The surface that the binder covers on its target, a DUF6642 family protein from Xanthomonadaceae, is mostly helical. It is rich in greasy and aromatic side chains, with some charged and polar residues among them. The binder is a 67-residue minibinder. Every structure and every verdict on binding here comes from computation; none has been measured.

Target sequence: MEKGHGVFCIEGEWERDLRDQSSIRPLVEFLANSDNQVAPIYRRAATIDTFSYFVSQWKDYPAHTIGYFSFHGEKGSLSLGRDRLDLSSLGALLKGACKNKHIVLSSCQTLNVPGEQLAAFRRQTGARSVSGYRKSPDWIEASAFDVILMTNLLYHDSPSRTEAWLLKRCAGLMDAYGFVIDYRSRVRS

Starting binder sequence: MKKEKIEKLVDMLIDVLKELMPSASSETIEEIRRKVAEAVEKESGSEDFIILVVLALLDVLKEIKER

Backbone model:
């Protein structure tokens, strides 16, 4: 635990053709070349049952502080094959798995919801932060941006510092992608 | 060693892009490699090398799309 932090990645299937090998796994492995990271955990889930099976074990990996969930998305939901998970249902599956951890949703439009609904989802899961996209960025660009985000979260272990860093360097990209990150703010005067 | 680590990371990222963009021409991939390497060499921050390389990639991808 004391050596560093890492990514717990679950990726959906992108195409119905079983010969298709499209995957963000090479990018997750690339991210692991940052200093002080533990090796990532990577699994594929084509169904809610498989996703739930892996997520139920995430609590057993305290060093893997980022849950990176990469799936097709729609407004307010993820798609897993023929299954659809809205935020409330996703939150129920993640409840109890996310203490002291961050949720990163790599999916188009899944967080295109009112801010209060996003905050309710974060509180339901107990995660320190939840991030994702309100728009439909190019999937390669969003995945690359995800690497920047996750590298910052792993090094800063502070979503507020991460957001401040992104706003300074990446404000245009955040706006173009509809990127959002929700976390509990400290009160300021 | 810093230069060598960055060059390795750029090479690894380009290999990843080949898998993510299988229909991209070799000419396009090589243009991306050159521009990312150039952008990273000009960067003077104390940021993580992963962040530097990926930021450069995003800048290059935006430039290519706007042509």
């Amino acid at each position: 635990m004391e050596k560093g932090h890492g990514v717990f990645c679950i990726e959906g299937e992108w195409e119905r053709d079983l010969r298709d090998q499209s995957s963000i796994r090479p990018l997750v492995e690339f991210l692991a070349n940052s200093d002080n990271q533990v090796a990532p955990i990577y699994r594929r889930a084509a169904t809610i049952d498989t996703f739930s099976y892996f997520v139920s074990q995430w609590k057993d990996y305290p060093a893997h502080t980022i849950g990176y969930f990469s799936f097709h998305g729609e407004k307010g939901s993820l798609s897993l094959g023929r299954d659809r998970l809205d935020l409330s249902s996703l939150g129920a599956l993640l409840k109890g798995a996310c203490k002291n951890k961050h949720i990163v949703l790599s999916s188009c439009q899944t967080l295109n919801v009112p801010g209060e609904q996003l905050a309710a989802f974060r509180r339901q899961t107990g995660a320190r932060s939840v991030s994702g996209y309100r728009k439909s960025p190019d999937w390669i660009e969003a995945s690359a941006f995800d690497v920047i985000l996750m590298t910052n979260l792993l090094y800063h272990d502070s979503p507020s510092r991460t957001e401040a860093w992104l706003l300074k360097r990446c404000a245009g990209l955040m706006d173009a992608y509809g990127f959002v990150i929700d976390y509990r703010s400290r009160v300021r005067s | 060693m810093k230069k060598e680590k960055i060059e390795k990371l750029v090479d690894m990222l380009i290999d990843v892009l080949k898998e993510l963009m299988p229909s991209a021409s070799s000419e396009t991939i090589e243009e991306i490699r050159r521009k990312v390497a150039e952008a990273v060499e000009k960067e003077s921050g104390s940021e993580d090398f992963i962040i530097l390389v990926v930021l450069a990639l995003l800048d290059v991808l935006k430039e290519i799309k706007e042509r």

In the starting model, helix 1 of the binder lays L9, M12 and L13 against target F30, V16 against P26 and L27, and L20 against W139 and I140. K5 forms a salt bridge with D35. A loop brings E47 to W165 and R169, and D48 to S34 and T151. Helix 3 adds I50, I51, V54, L55 and L58, which cover F30, A144, I148 and W165 between them, and K65, which pairs with E141. This design is the first current lead.

The first candidate carries L20F, L55F and K65R. What this trio does, basically, is reduce predicted binding, so the lead stands. In the lead, L20 (helix 1) packs on W139 and I140, L55 (helix 3) on I148, and K65 keeps its salt bridge with E141. The candidate's own contacts cannot be read with confidence. Arginine preserves the charge at 65, so the bulk of the two phenylalanines is the likelier problem, though the mutations are not separated.

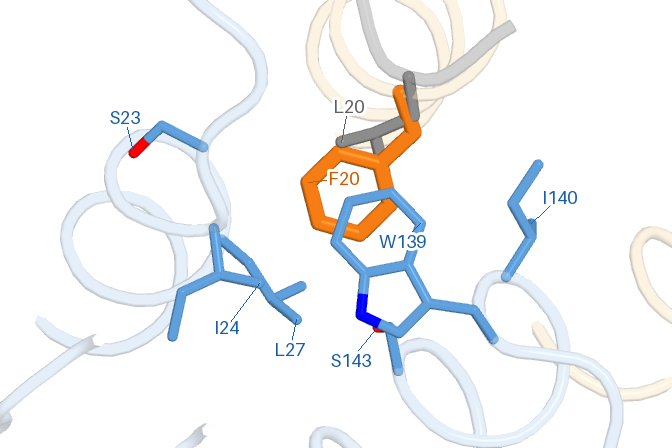
Binder mutation L20F near target residues W139, I140, L27 and I24, with the old side chain in gray, the new one in orange and the target in blue. In every panel, a dashed line is a polar contact in that particular model; the text counts only contacts that most of the models share.

The next candidate combines K5N, M12Q and L57V. For the binder carrying them, association with the target is predicted to be disfavored relative to the current lead, which is kept. K5N removes the charge that pairs with D35, and M12Q puts a polar amide where methionine packs on F30 and N33. L57, on helix 3, has no steady contact to lose. The model gives no reliable new contacts; the loss of charge and greasy surface on helix 1 may explain the result.

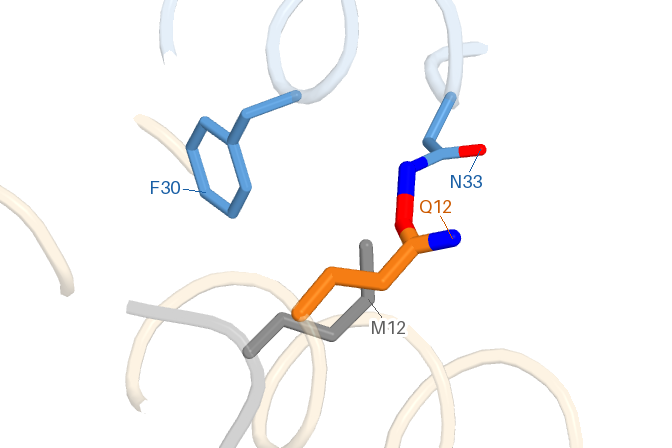
Binder mutation M12Q beside target residues F30 and N33.

L13I, E47T and I50P come next. The predicted call is that together they reduce binding, and the lead is unchanged. L13 packs on F30, E47 packs on W165 and pairs with R169, and I50, on helix 3, packs on F30, N33 and S34. None of the replacements settles into a trustworthy position. Proline tends to disturb helices, so I50P is a plausible culprit, but the trio does not isolate it.

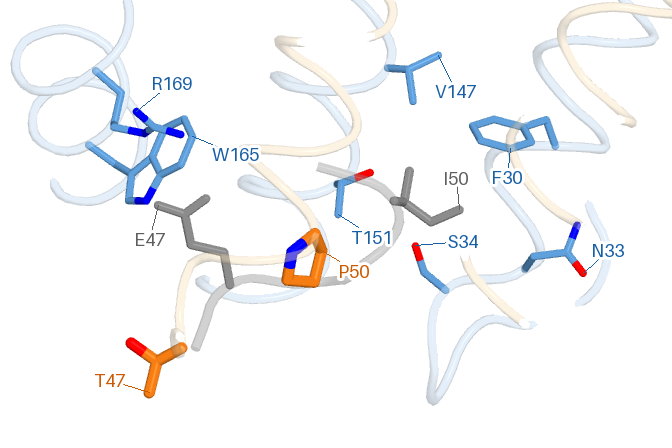
Binder mutations I50P and E47T, laid onto the earlier pose, near target residues F30, N33, S34, W165 and R169.

With K5Y, L20V and D48K in place, the binder appears to underperform the current lead in the prediction, and the lead stays. K5Y gives up the positive charge facing D35. L20V shortens the side chain that reaches W139 and I140. D48K reverses the charge of a loop residue that hydrogen-bonds to S34 and packs on T151. The new interface is not resolved confidently, and any of these changes could contribute.

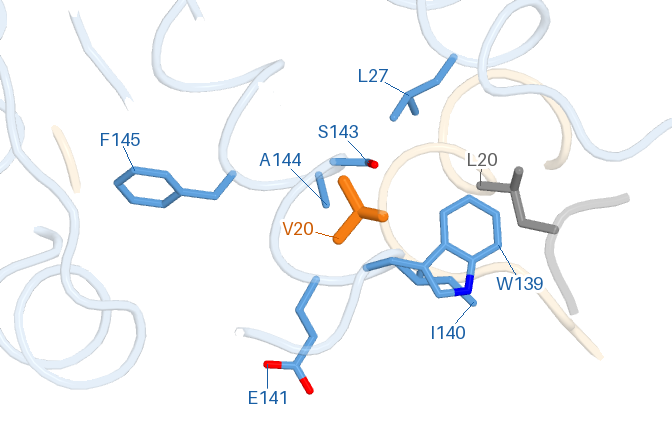
Binder mutation L20V, laid onto the earlier pose, near target residues W139, I140, L27 and A144.

V16A is tried alone. It appears to impair predicted binding to the target, and V16 is retained. This helix 1 valine packs on P26 and L27. Alanine is also nonpolar but smaller, so the likely cost is lost contact area against those two residues. The variant's pose is too uncertain to show this directly.

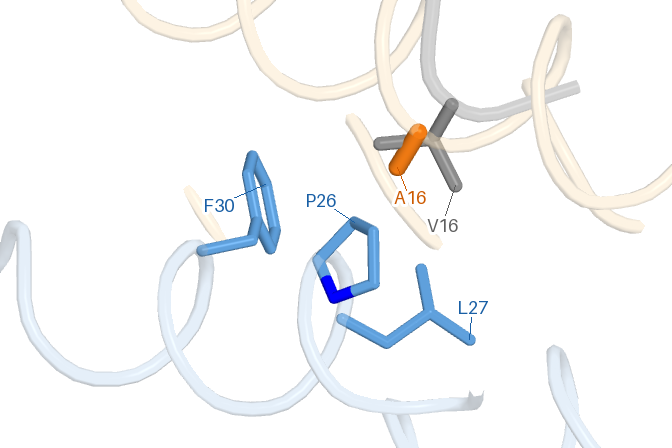
Binder mutation V16A near target residues P26, L27 and F30.

The trio L20I, E47D and L55I is worth a look, because it impairs predicted binding while changing the chemistry very little; the lead carries on. All three swaps keep the character of the side chain: greasy at 20, facing W139 and I140, and at 55, facing I148, and acidic at 47, near W165 and R169. With no dependable pose for the candidate, the best inference is that side-chain shape and length matter here, not just polarity.

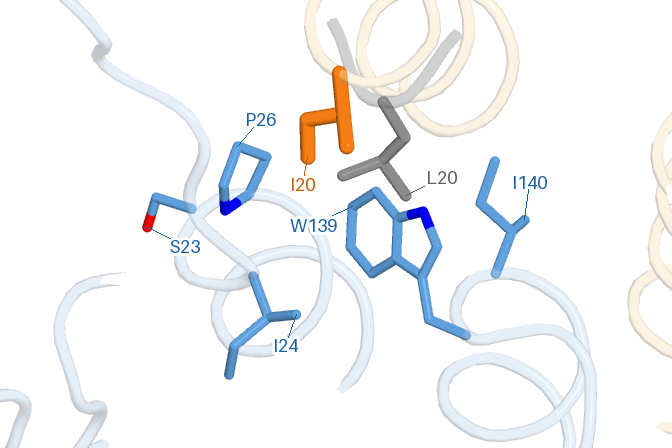
Binder mutation L20I, laid onto the earlier pose, near target residues W139, I140, I24 and P26.

L58W is another single mutation. What it does, basically, is reduce predicted binding, and L58 remains. The leucine, on helix 3, packs on E141 and A144. Tryptophan is much larger, and the space beside A144 may not accommodate it. The model does not place the new ring confidently, so this remains an inference.

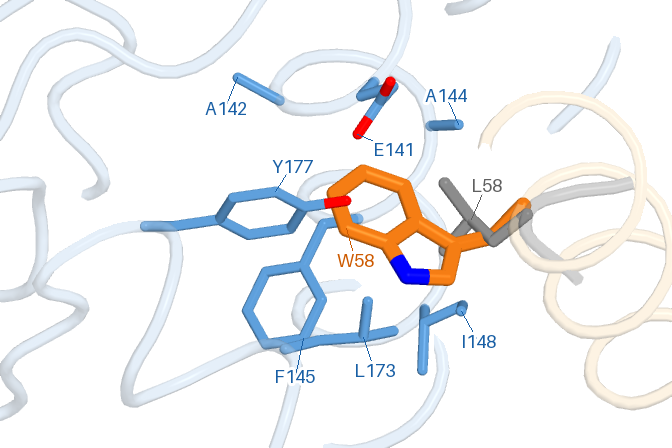
Binder mutation L58W, laid onto the earlier pose, near target residues E141, A144, F145 and I148.

The next candidate carries L20A, E47K and L57R. For this binder, association with the target is predicted to be disfavored relative to the current lead, which does not change. L20A cuts back the side chain that covers W139 and I140, E47K sets a positive charge near R169 in place of a negative one, and L57R alters a position without steady contact. The new contacts are unclear, but like charges at 47 and R169 would be expected to repel.

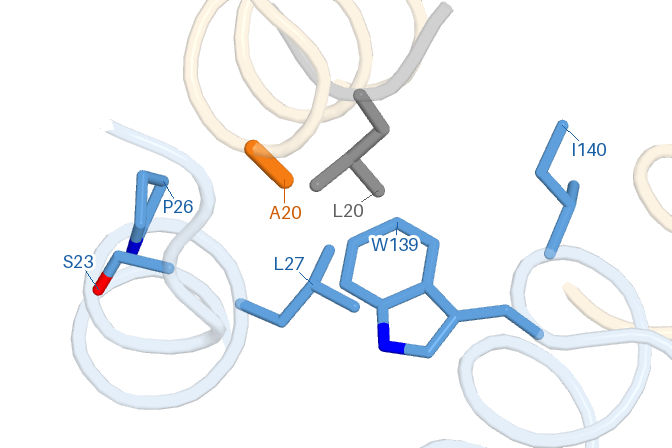
Binder mutation L20A near target residues W139, I140, L27 and P26.

V54M stands alone. The predicted call is that it enhances binding by a large margin, and the mutation is carried forward in a new lead. V54, on helix 3, packs on F30, A144 and I148. M54 keeps all three contacts and adds V147. Methionine is longer and still greasy, which probably lets it cover more of this nonpolar patch.

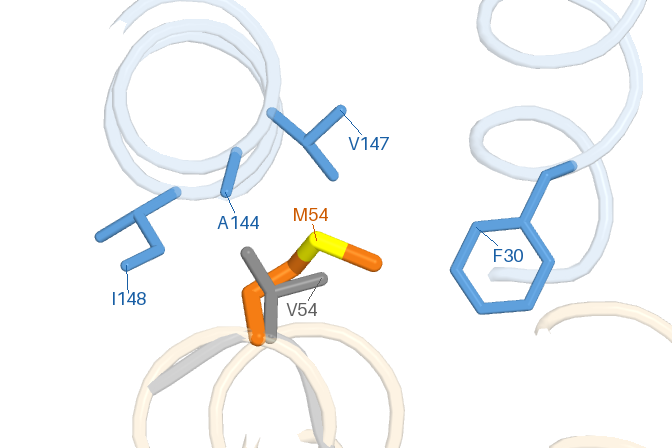
Binder mutation V54M against target residues F30, A144, V147 and I148.

L20M, S46D and L57F are added to that lead. With them in place, the binder appears to outbind it in the prediction, and all three are carried forward. M20 keeps W139 and I140 and gains I24 and L27. F57 packs on I140 and A144, where L57 makes only marginal contact with A144. D46, in the loop, has no steady contact, as S46 had none. Elsewhere, I51 gains N152. Broader greasy coverage from M20 and F57 likely helps, but the share of each mutation is unknown.

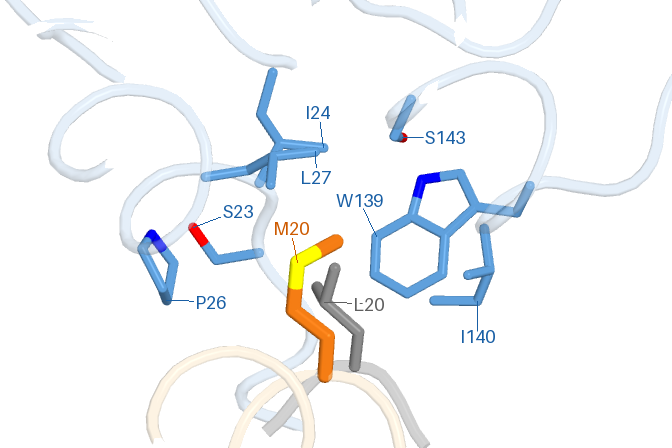
Binder mutation L20M near target residues I24, L27, W139 and I140.

K5Q, L9N and L13I come next. Together they appear to have no real effect on predicted binding, and the lead is kept. Q5 loses the salt bridge with D35 and N9 loses F30, while I13 still packs on F30. M12 gives up N33, E19 gives up P26 and M20 gives up I24, but L17 gains L27. The remaining greasy contacts may compensate for what is lost.

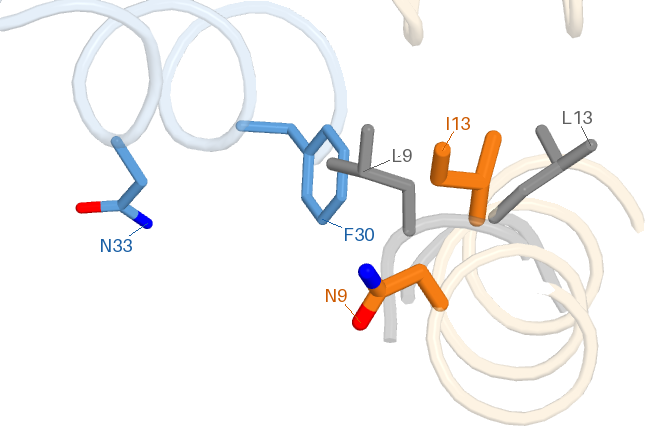
Binder mutations L13I and L9N near target residues F30 and N33.

L9K tests one of those positions alone. It is worth a look, because it impairs predicted binding, and L9 stays. The lysine only grazes F30, on which leucine packs. K5 also loses its salt bridge with D35, D48 its hydrogen bond to S34, and I50 its contact with N33. A charged side chain is a poor substitute for a greasy one against an aromatic ring, which probably accounts for part of the loss.

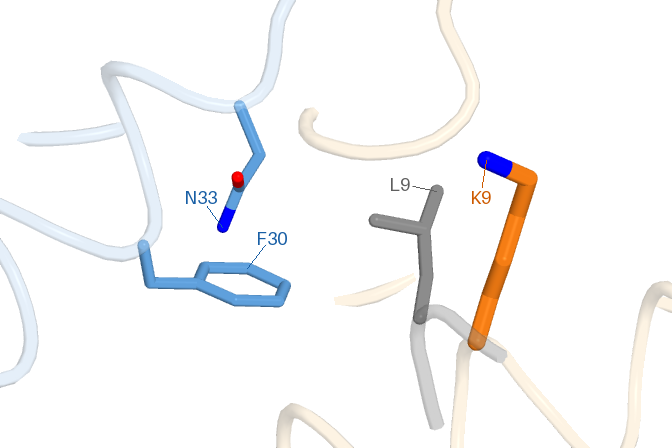
Binder mutation L9K near target residues F30 and N33.

L13F, I50E and M54S follow. What they do together, basically, is reduce predicted binding by a large margin, leaving the lead in place. F13 still packs on F30. E50 keeps F30 but loses N33 and S34, and S54 keeps A144 and I148 but loses F30 and V147. K5 drops D35, and M12 drops both F30 and N33, despite small gains at L17, D48 and F49. Putting polar side chains at 50 and 54, in a greasy region, likely does much of the harm.

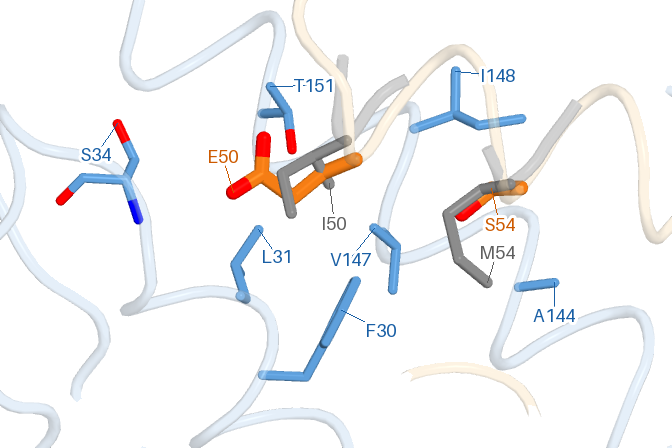
Binder mutations I50E and M54S near target residues F30, S34, A144, V147 and I148.

For the binder carrying L9E, E47M and F57W, association with the target is predicted to be disfavored relative to the current lead, which stands. W57 keeps I140 and A144 and adds L27. E9, however, trades packing on F30 for a hydrogen bond with N33, and M47 makes only slight contact with W165 and R169, losing the hydrogen bond to W165. D48 also loses S34. The extra packing at 57 evidently does not offset the rest, though the contacts cannot say which mutation costs most.

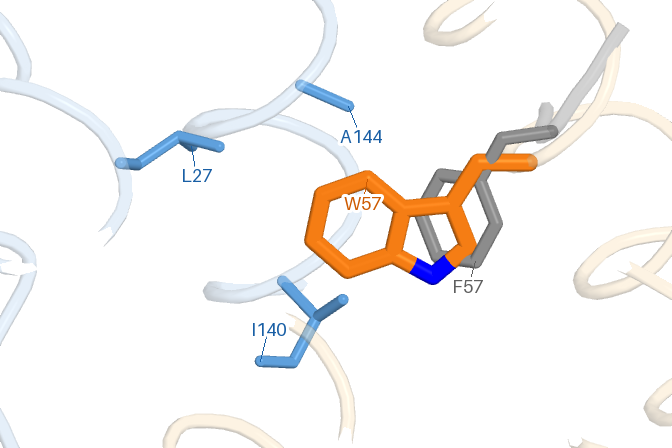
Binder mutation F57W near target residues L27, I140 and A144.

K5R, D48N and L61I are conservative changes. The predicted call is that they do nothing much to binding, so the lead remains. R5 keeps the salt bridge with D35, as its matching charge would suggest. N48 loses the hydrogen bond to S34 but still packs on T151. Position 61, on helix 3, makes only slight contact before and after, and I50 loses N33.

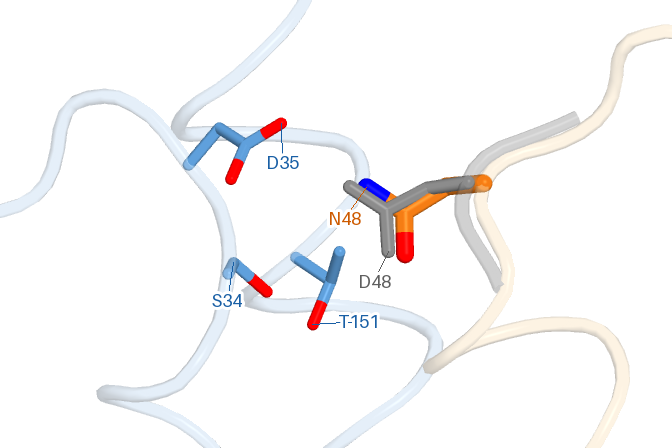
Binder mutation D48N near target residues S34, D35 and T151.

The last candidate carries D48K, I50Q and L61F. With these in place, the binder appears to underperform the current lead in the prediction, and none is kept. K48 packs on T151 and Y155 but loses S34. Q50 still packs on F30, and its side chain hydrogen-bonds to the backbone of N33. F61 packs on I140 and E141. Against these gains, K5 loses D35, L13 loses F30 and M20 loses I24. The new lysine near K5's partner may disturb the local charge balance, but the trio leaves this open.

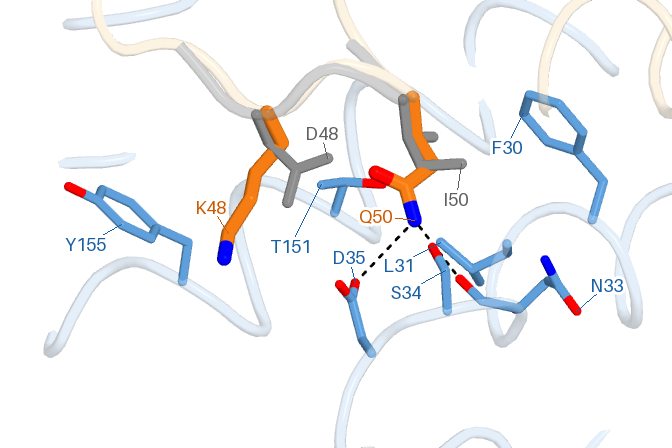
Binder mutations I50Q and D48K near target residues F30, N33, S34, T151 and Y155.

The best design overall is therefore the starting binder with L20M, S46D, V54M and L57F, predicted to bind far better than the start.

Best binder sequence: MKKEKIEKLVDMLIDVLKEMMPSASSETIEEIRRKVAEAVEKESGDEDFIILVMLAFLDVLKEIKER

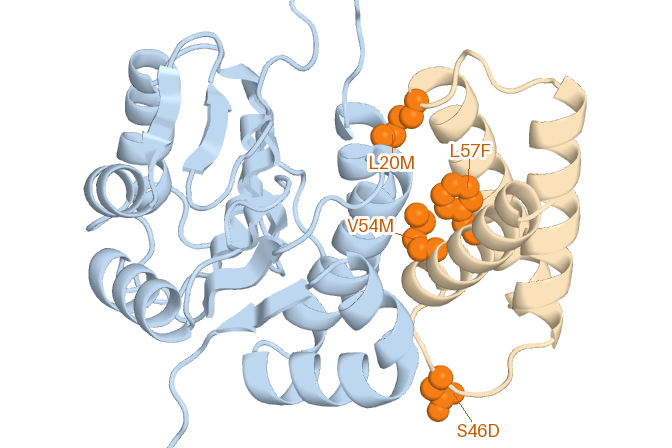
The whole complex, with the target in pale blue, the binder in pale orange and the side chains that differ from the start as orange spheres.

The predictions favor a binder that covers F30 and the nonpolar residues around it with well-fitted greasy side chains. Position 54 gives the clearest lesson: methionine is favored over valine, and serine appears only in a badly failing mixture. At 20, methionine belongs to an improving trio, while phenylalanine, valine, isoleucine and alanine all appear in weaker mixtures, tested before V54M was present. Phenylalanine at 57 shares the credit with M20 and D46. Single mutations support valine over alanine at 16, leucine over tryptophan at 58, and leucine over lysine at 9, although asparagine at 9 is tolerated in one mixture. Isoleucine at 50 is the safest choice, since proline, glutamate and glutamine all sit in losing sets.

Charge plays a supporting role. A positive residue at 5 suits D35, yet glutamine there is tolerated in one mixture, so the salt bridge does not look essential. At 47, glutamate near W165 and R169 is the safe choice, with every replacement found in a losing mixture. At 48, aspartate or asparagine seems acceptable, while lysine appears only in losing sets. The main things to avoid are charge against F30, lost bulk at 16 and excess bulk at 58.